Researcher: The target is a DUF1659 domain-containing protein from Megamonas.

Target sequence: MAVKKNAECEIIIKVETGTTSTGKASYSSRSFGYINPSLAEDDILDIGQKIAGLQKYNLGSVNRQDTAEIAAE

Starting antibody Fv, numbered sequentially along each chain: VH: EVQLVQSGAEVKKPGSSVKVSCKASGGNLKLDGISWVRQAPGQGLEWMGAIFSLFKSTNYAQKFQGRVTITADESTSTAYMELSSLRSEDTAVYYCARIAILGLFIDYWGQGTLVTVSS VL: NFMLTQPHSVSESPGKTVTISCTRSSGSIDSRELQWYQQRPGSAPTTVIYEGSERPSGVPDRFSGSIDSSSNSASLTISGLKTEDEADYYCQSNDQHRHNQIFGGGTKLTVL

A model of the two together, with the target as the first chain:
């Protein structure tokens, strides 16, 4: 039976930090790697929204990136 | 301004446990992390672990895995570090430190708590 | 995990400039996760540089930080050296994948 080993979760938020030369919003990525990998998407979104609120930037998106080794038990 | 005030010095016997408290004022433990760092006499800073309540994660240095427990009580704005099975080598000043969630760096340090382990 | 290596000690005269190095053993050094702490004898550490080169409020501008990607190292530079700068200095970075904070071994600065 296969299992996940060494699961990691990273939240990546994109926040508006400027304007491009054509006047469109310019985004920066911020990554947070101390995340409990068992969190549900509602929790991930809530965390991203709170972090963006602290920075006072307009939030573009909240993303999660999961990595794990797949191994035999 | 954030302040971290730690519990007082303790003298412990080998084999016992110690629990050090760290009360944060001016910060928000729902959002900020708390790191625990110790310093044996004449030695450098040694990271023990950290808690991030916002991220729902608690992490320990490999050396302390199984002996250290770090918790936080958000209602009292207090973090705790408990170290069990104490040895004389655990004699050190124990610091708590706030990890600002933006940038993930330490910006404020507690005053330190001396724990002396002697028979 | 990676290691952060610092010289054990450095010394310089008042009014001069000193540089303390911090070399990362594996993986690329990242200014966004590089801090420097000052610890005077008998005191808790205080943050003097964060994010590679930023100074917290109250830290004099004679303290500066920099990154050299080619040597995979960071430097803390203290110009106009004063006797109150005599302290231990630690660099620190994060290994977010292993959820660890990594401290350098510390450098004792003596002002002669």
């Amino acid at each position: 039976m296969a299992v996940k080993k060494n699961a990691e979760c990273e939240i990546i938020i994109k926040v508006e930090t400027g304007t491009t030369s054509t006047g469109k919003a310019s985004y920066s990525s911020r990554s947070f790697g101390y995340i409990n990998p068992s969190l549900a998407e509602d929790d991930i979104l809530d965390i991203g929204q709170k972090i963006a609120g602290l920075q006072k930037y307009n939030l573009g998106s909240v993303n999660r990136q999961d990595t794990a080794e797949i191994a035999a038990e | 301004e954030v302040q971290l005030v730690q519990s007082g010095a303790e003298v412990k016997k080998p084999g016992s446990s110690v629990k050090v408290s760290c009360k944060a004022s001016g910060g928000n433990l729902k959002l900020d992390g708390i790191s625990w760092v110790r310093q044996a006499p004449g030695q450098g800073l040694e990271w023990m672990g950290a808690i991030f309540s916002l991220f729902k994660s608690t992490n320990y240095a490999q050396k302390f895995q199984g002996r250290v427990t770090i918790t936080a009580d958000e209602s009292t704005s207090t973090a705790y570090m408990e170290l069990s099975s104490l040895r004389s080598e655990d004699t050190a000043v124990y610091y708590c430190a706030r990890i600002a969630i933006l940038g993930l760096f330490i910006d404020y340090w507690g005053q330190g708590t001396l724990v002396t382990v002697s028979s | 995990n990676f290691m952060l290596t610092q010289p054990h000690s450095v010394s310089e005269s008042p009014g001069k400039t000193v540089t303390i190095s911090c070399t990362r053993s594996s993986g690329s050094i990242d200014s966004r996760e590089l801090q420097w702490y000052q610890q005077r004898p008998g005191s808790a550490p205080t943050t003097v540089i964060y994010e590679g080169s930023e100074r917290p409020s109250g830290v004099p501008d004679r303290f500066s930080g920099s990154i050299d990607s080619s040597s995979n190292s960071a430097s803390l530079t203290i110009s106009g050296l004063k006797t109150e700068d005599e302290a231990d200095y630690y660099c620190q970075s994060n290994d977010q994948h292993r959820h660890n904070q990594i401290f350098g071994g510390g450098t004792k600065l003596t002002v002669l």

Modeller: All structures and binding effects here are predictions from computer-built interfaces, not measurements.

Researcher: What happens with H:F52→L, H:N59→F and H:I101→V in the heavy chain?

Modeller: H:F52 rests against target Y34, which H:N59 grazes, while H:I101 brushes target F32 and L54. Predicted affinity decreases, so the starting design stays. No reliable pose emerges; losing the ring beside Y34 may matter, but the three effects cannot be separated.

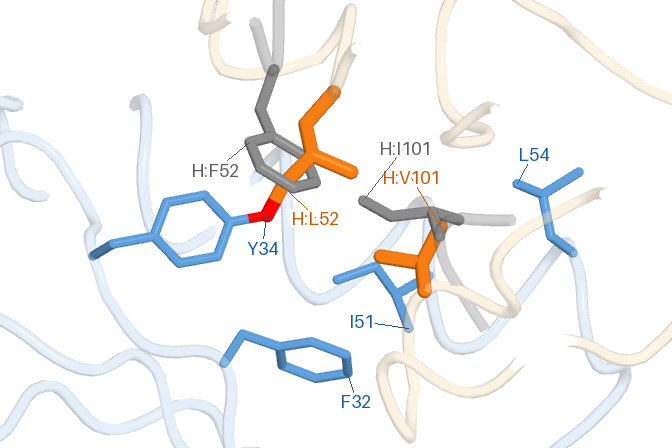
H:I101→V and H:F52→L near target F32, Y34, I51 and L54, with old side chains gray, new ones orange and target residues blue. Dashes in these pictures mark polar contacts in a single prediction; the text counts only contacts that most of the models share.

Researcher: And H:L54→Y alone?

Modeller: This leucine lies against I47 and I51 on a target helix. The mutant is less likely to bind, by the model, and its placement is uncertain. Tyrosine may be too bulky or polar for that hydrophobic patch.

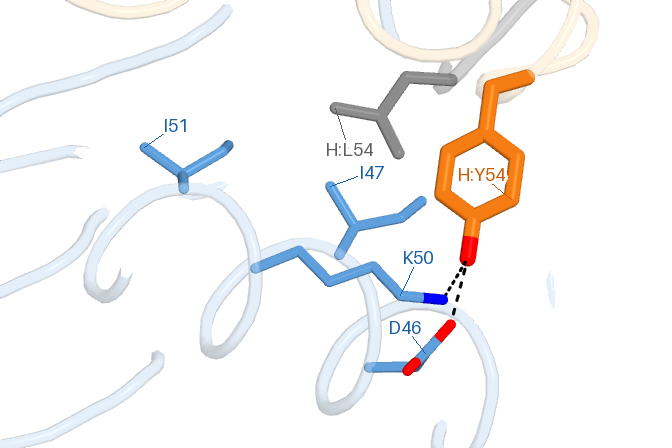
H:L54→Y beside target D46, I47, K50 and I51.

Researcher: What about H:L31→M with the light-chain substitutions L:H97→R and L:H99→R?

Modeller: H:L31 touches target L54, and L:H97 hydrogen-bonds to target E8. L:H99 contacts target G33 and Y34, hydrogen-bonding to the G33 backbone. Predicted affinity increases greatly, making this the best design so far.

H:M31 reaches target K50 as well as L54. L:R97 touches E8 without the hydrogen bond, and L:R99 stays against Y34 but bonds to the target I35 backbone. Elsewhere, H:L54 meets target K50 and L:N94 meets Y34. Longer, flexible side chains may fit better, though no single substitution can take the credit.

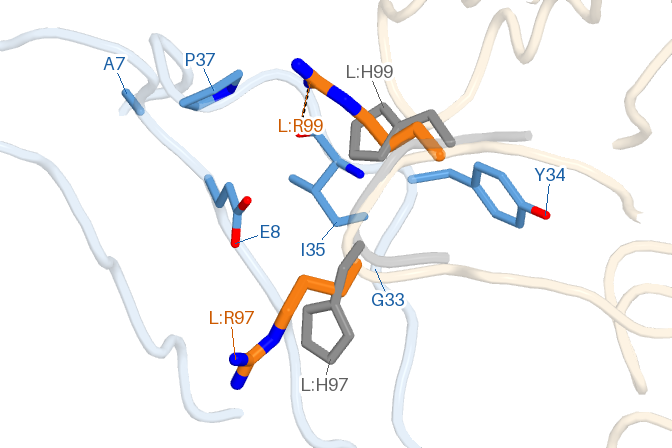
L:H99→R and L:H97→R near target E8, G33, Y34 and I35.

Researcher: From there, what do H:S57→F, H:L104→W and L:R99→Q do?

Modeller: H:S57 hydrogen-bonds to the target Y34 backbone and touches N36. H:L104 sits against target F32 and Y34, and L:R99 engages Y34 and I35. The combination is predicted to be very damaging, with no dependable pose. Phenylalanine lacks serine's hydroxyl, and two large rings may crowd Y34.

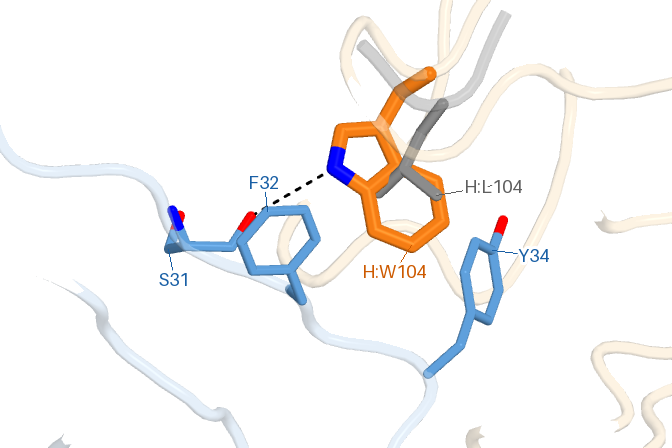
H:L104→W beside target S31, F32 and Y34.

Researcher: How about H:F55→W with H:K56→F?

Modeller: H:F55 nestles among target F32, Y34, I35, I47 and I51, while H:K56 touches target L39. Both use their backbones to hydrogen-bond to target N36. By the model, binding becomes far less likely. The new contacts are unresolved, but tryptophan may overfill the phenylalanine site, or a rigid ring may replace lysine poorly.

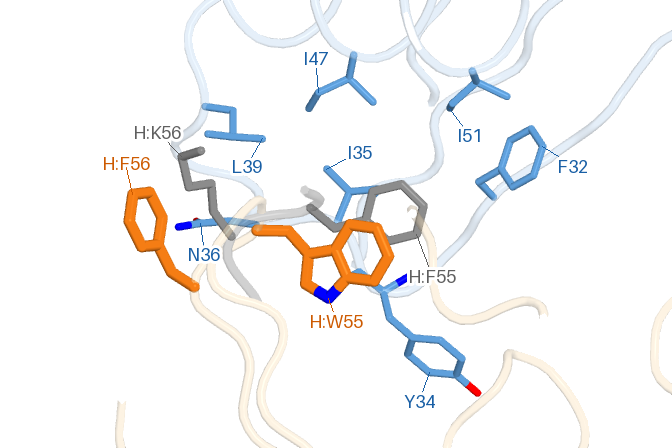
H:F55→W and H:K56→F among target F32, Y34, I35, N36, L39, I47 and I51.

Researcher: What comes of H:L102→I, H:L104→W and L:R99→A?

Modeller: H:L102 touches target L54, H:L104 meets target F32 and Y34, and L:R99 contacts Y34 and the I35 backbone. Predicted affinity decreases sharply, and no clear arrangement emerges. Tryptophan may again be too large, but both mutants containing H:W104 also replace L:R99, so the cause is ambiguous.

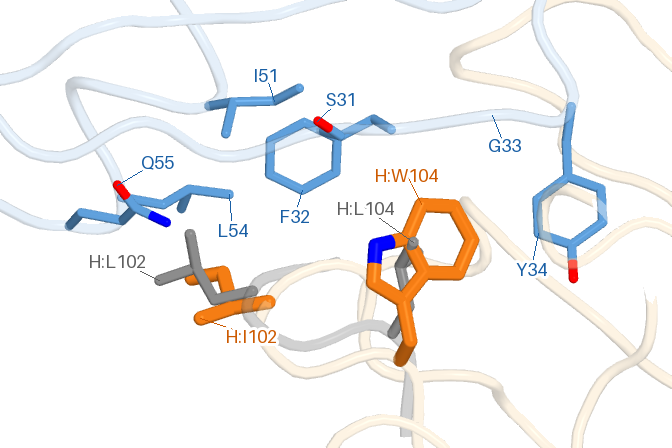
H:L102→I and H:L104→W near target F32, Y34, L54 and Q55.

Researcher: And L:Q96→E, L:R97→K and L:N100→V, all in CDR-L3?

Modeller: L:Q96 hydrogen-bonds to the target G33 backbone and touches Y34. L:R97 meets target E8, and the L:N100 backbone bonds to Y34. This mutant is much less likely to bind, by the model, and has no trustworthy pose. One possibility is that the added negative charge is unwelcome near E8 and the backbone carbonyls.

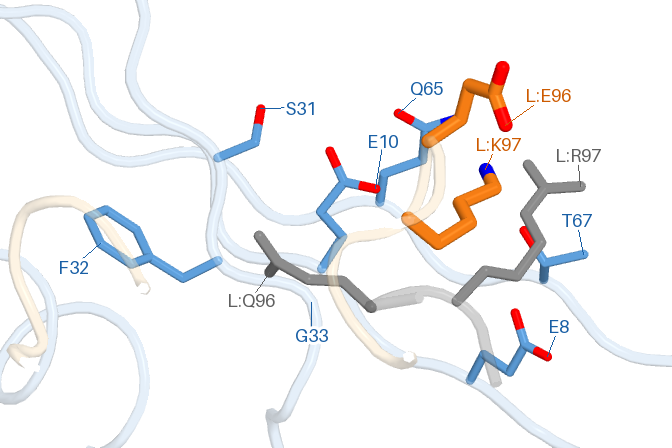
L:R97→K and L:Q96→E near target E8, E10, F32 and G33.

Researcher: What about H:L104→V with L:R99→E?

Modeller: Both old residues touch target Y34, with the leucine also reaching F32 and the arginine I35. The pair is predicted to be severely damaging, leaving the geometry uncertain. Valine may fall short of the aromatic rings, or the charge reversal may put an acid too near target E8.

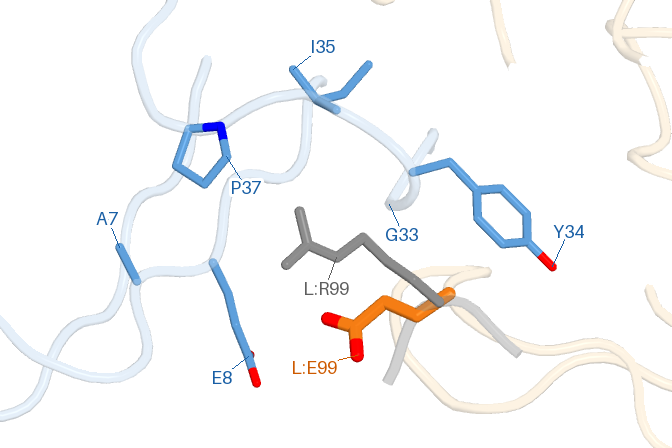
L:R99→E laid onto the earlier design's pose, near target E8, G33, Y34 and I35.

Researcher: What does H:K56→N do by itself?

Modeller: The lysine lies against target L39, its backbone bonded to target N36. Predicted affinity drops steeply, with no settled pose. Asparagine could offer the same backbone bond, so the side chain probably matters, perhaps through lysine's long hydrocarbon stretch covering L39.

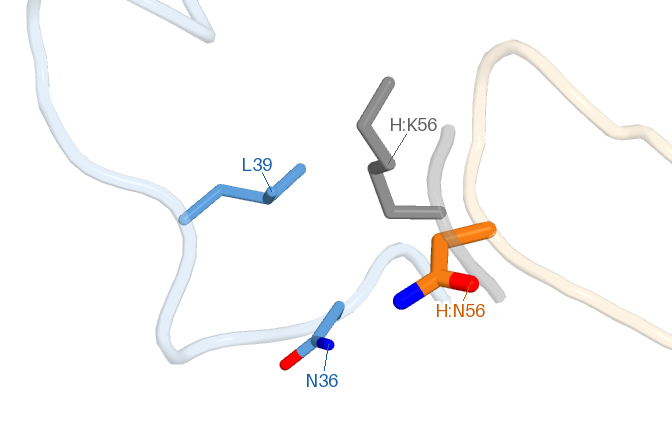
H:K56→N beside target N36 and L39.

Researcher: And H:F52→S?

Modeller: The phenylalanine leans on target Y34. The model makes binding far less likely and cannot place the mutant reliably. Small, polar serine presumably cannot replace the broad contact between two rings.

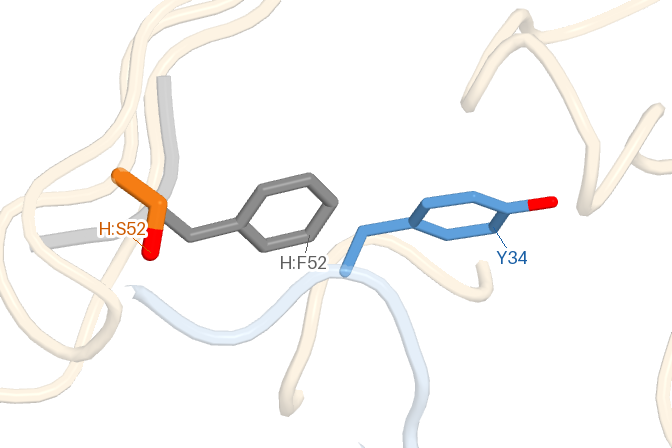
H:F52→S beside target Y34.

Researcher: How does L:N94→D fare?

Modeller: The asparagine touches target Y34 and hydrogen-bonds to it. The substitution is predicted to be advantageous and joins the best design so far. Aspartate keeps both interactions, while H:L104 loses contact with Y34 and L:R99 loses its bond to target I35. A carboxylate may accept a stronger hydrogen bond from tyrosine, though the contacts alone do not explain the gain.

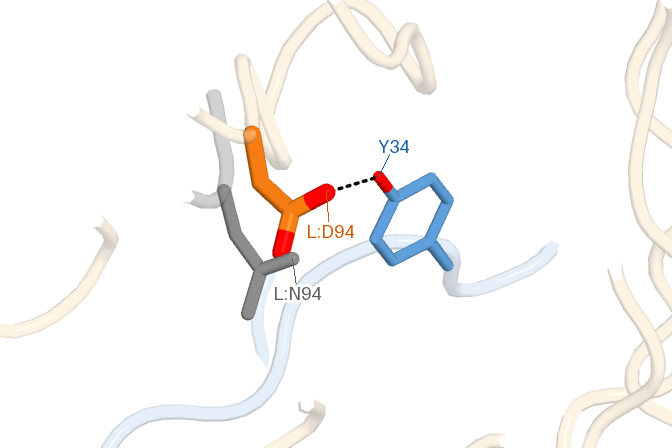
L:N94→D beside target Y34.

Researcher: What about L:D94→Y at the same position?

Modeller: The aspartate sits against target Y34, hydrogen-bonded to it. Predicted affinity decreases greatly. No pose is convincing, but a bulky ring plausibly cannot fit where the short asparagine and aspartate do.

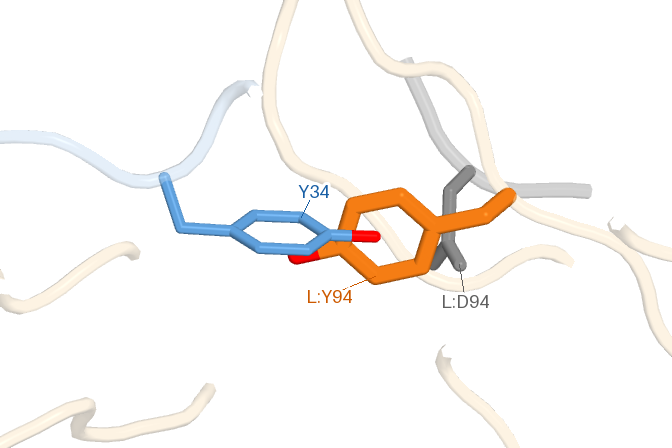
L:D94→Y beside target Y34.

Researcher: And H:S57→Y?

Modeller: The serine bonds to the target Y34 backbone and touches N36. Tyrosine is predicted to be highly damaging. It lies against Y34 but loses that bond. H:K56 gains contact with N36, yet L:Q96 loses its bond to target G33, L:D94 its packing against Y34, and H:L54 its contact with target K50. The position seems to need a small hydrogen-bonding side chain.

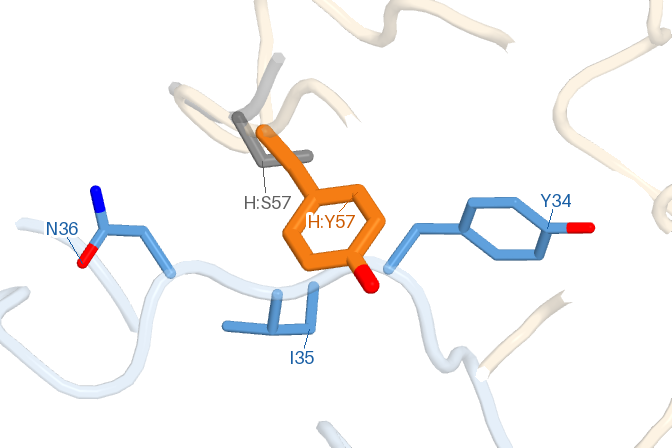
H:S57→Y near target Y34, I35 and N36.

Researcher: What happens with H:F52→G, L:R97→K and L:R99→Y?

Modeller: H:F52 and L:R99 touch target Y34. In this design, L:R97 forms a salt bridge with target E8 and a hydrogen bond with T67. By the model, the mutant is far less likely to bind.

H:G52 makes no lasting contact, L:K97 only skims target G33 and Y34, and L:Y99 lies against both, bonding to the G33 backbone. The binder shifts: H:M31 trades target K50 and L54 for I47, H:K30 pairs with target D43, and H:S53 bonds to target N36. Losing H:F52 is a plausible cause, given the serine result there.

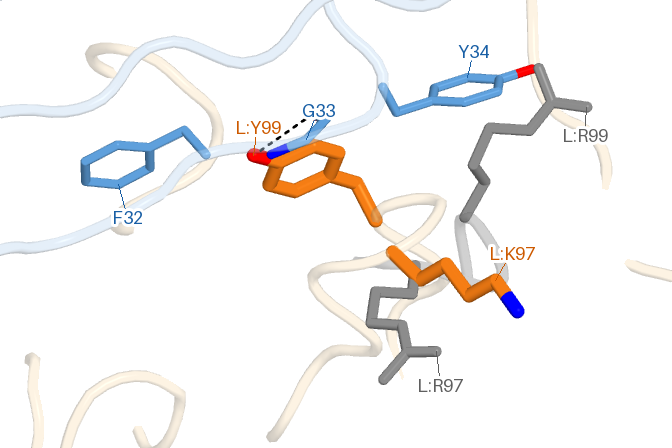
L:R99→Y and L:R97→K near target F32, G33 and Y34, with the old binder laid onto the new pose.

Researcher: How about L:R99→H with L:N100→V?

Modeller: L:R99 rests on target Y34, to which the L:N100 backbone hydrogen-bonds. Predicted affinity increases, and both substitutions are carried forward. The restored histidine touches target Y34 and I35 and bonds to the I35 backbone, while valine keeps the backbone bond to Y34. L:R98 gains a salt bridge with target E8, though H:L54 loses target K50. The loop may sit better, but neither substitution is isolated.

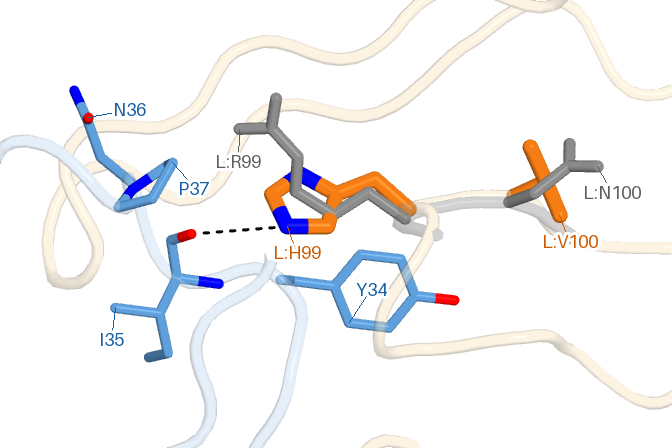
L:R99→H and L:N100→V near target Y34, I35, N36 and P37.

Researcher: What do L:D94→V and L:R98→N do?

Modeller: L:D94 hydrogen-bonds to target Y34, and L:R98 pairs with target E8. The predicted damage is large, and the pose is unresolved. Valine's side chain cannot hydrogen-bond and asparagine cannot form a salt bridge, so either loss could be responsible.

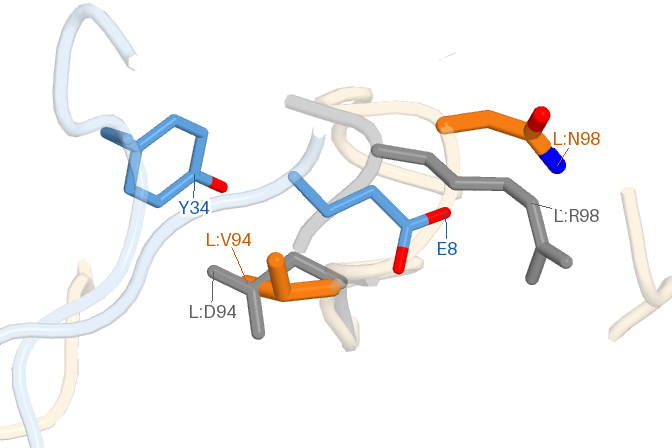
L:D94→V and L:R98→N laid onto the earlier design's pose, beside target E8 and Y34.

Researcher: And L:R97→K alone?

Modeller: The arginine touches target E8 and E10, forming a salt bridge with E8. Lysine is predicted to be tolerated, with essentially no change, so arginine stays. It touches both glutamates without the bridge, which therefore seems dispensable. Since L:V100 also appears acceptable, L:Q96→E becomes the main suspect in the earlier CDR-L3 triple mutant, although the backgrounds differ.

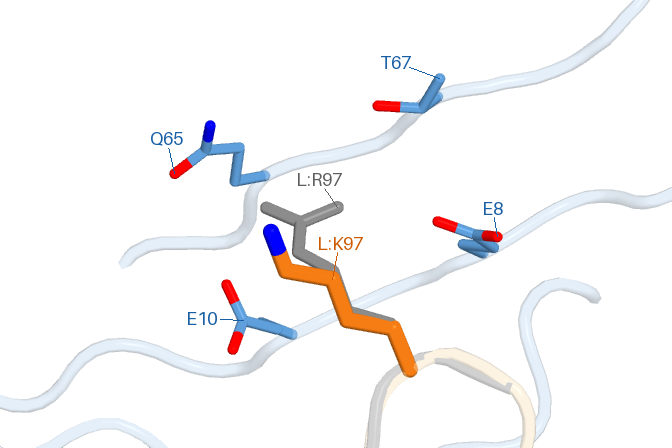
L:R97→K near target E8, E10, Q65 and T67.

Researcher: Which design is best overall?

Modeller: The one carrying H:L31→M, L:N94→D, L:H97→R and L:N100→V, whose predicted affinity is far above the starting design's.

Its sequence: VH: EVQLVQSGAEVKKPGSSVKVSCKASGGNLKMDGISWVRQAPGQGLEWMGAIFSLFKSTNYAQKFQGRVTITADESTSTAYMELSSLRSEDTAVYYCARIAILGLFIDYWGQGTLVTVSS VL: NFMLTQPHSVSESPGKTVTISCTRSSGSIDSRELQWYQQRPGSAPTTVIYEGSERPSGVPDRFSGSIDSSSNSASLTISGLKTEDEADYYCQSDDQRRHVQIFGGGTKLTVL

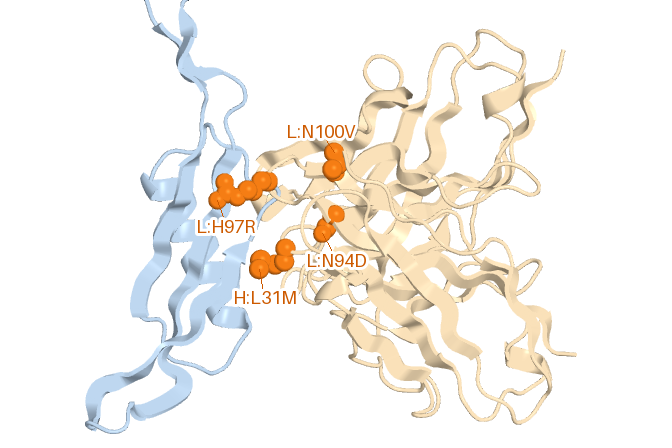
The whole final complex, with the target pale blue, the binder pale orange and side chains that differ from the start as orange spheres.

Researcher: What does this target want from a binder?

Modeller: The predictions favor a close fit around the target loop from G33 to N36, especially Y34. Single substitutions support an aromatic ring at H:52, a small hydrogen-bonding residue at H:57, aspartate at L:94 and lysine's long side chain at H:56. L:Q96 and L:H99 add hydrogen bonds to the loop's backbone, while L:100 contributes through its own backbone.

Beside that loop, they favor moderately sized hydrophobic side chains. H:F55 spans from the loop to target I47 and I51, H:M31, H:L54, H:I101 and H:L102 cover the helix, and H:L104 meets target F32. Complementary charges complete the interface, with basic residues at L:97 and L:98 facing target E8, and L:E51 pairing with target R30.

The predictions argue against tyrosine at H:54, H:57 or L:94, and against shrinking H:F52 or H:K56. Less certainly, because the evidence comes from combined substitutions, they also disfavor tryptophan at H:55 or H:104 and glutamate at L:96 or L:99.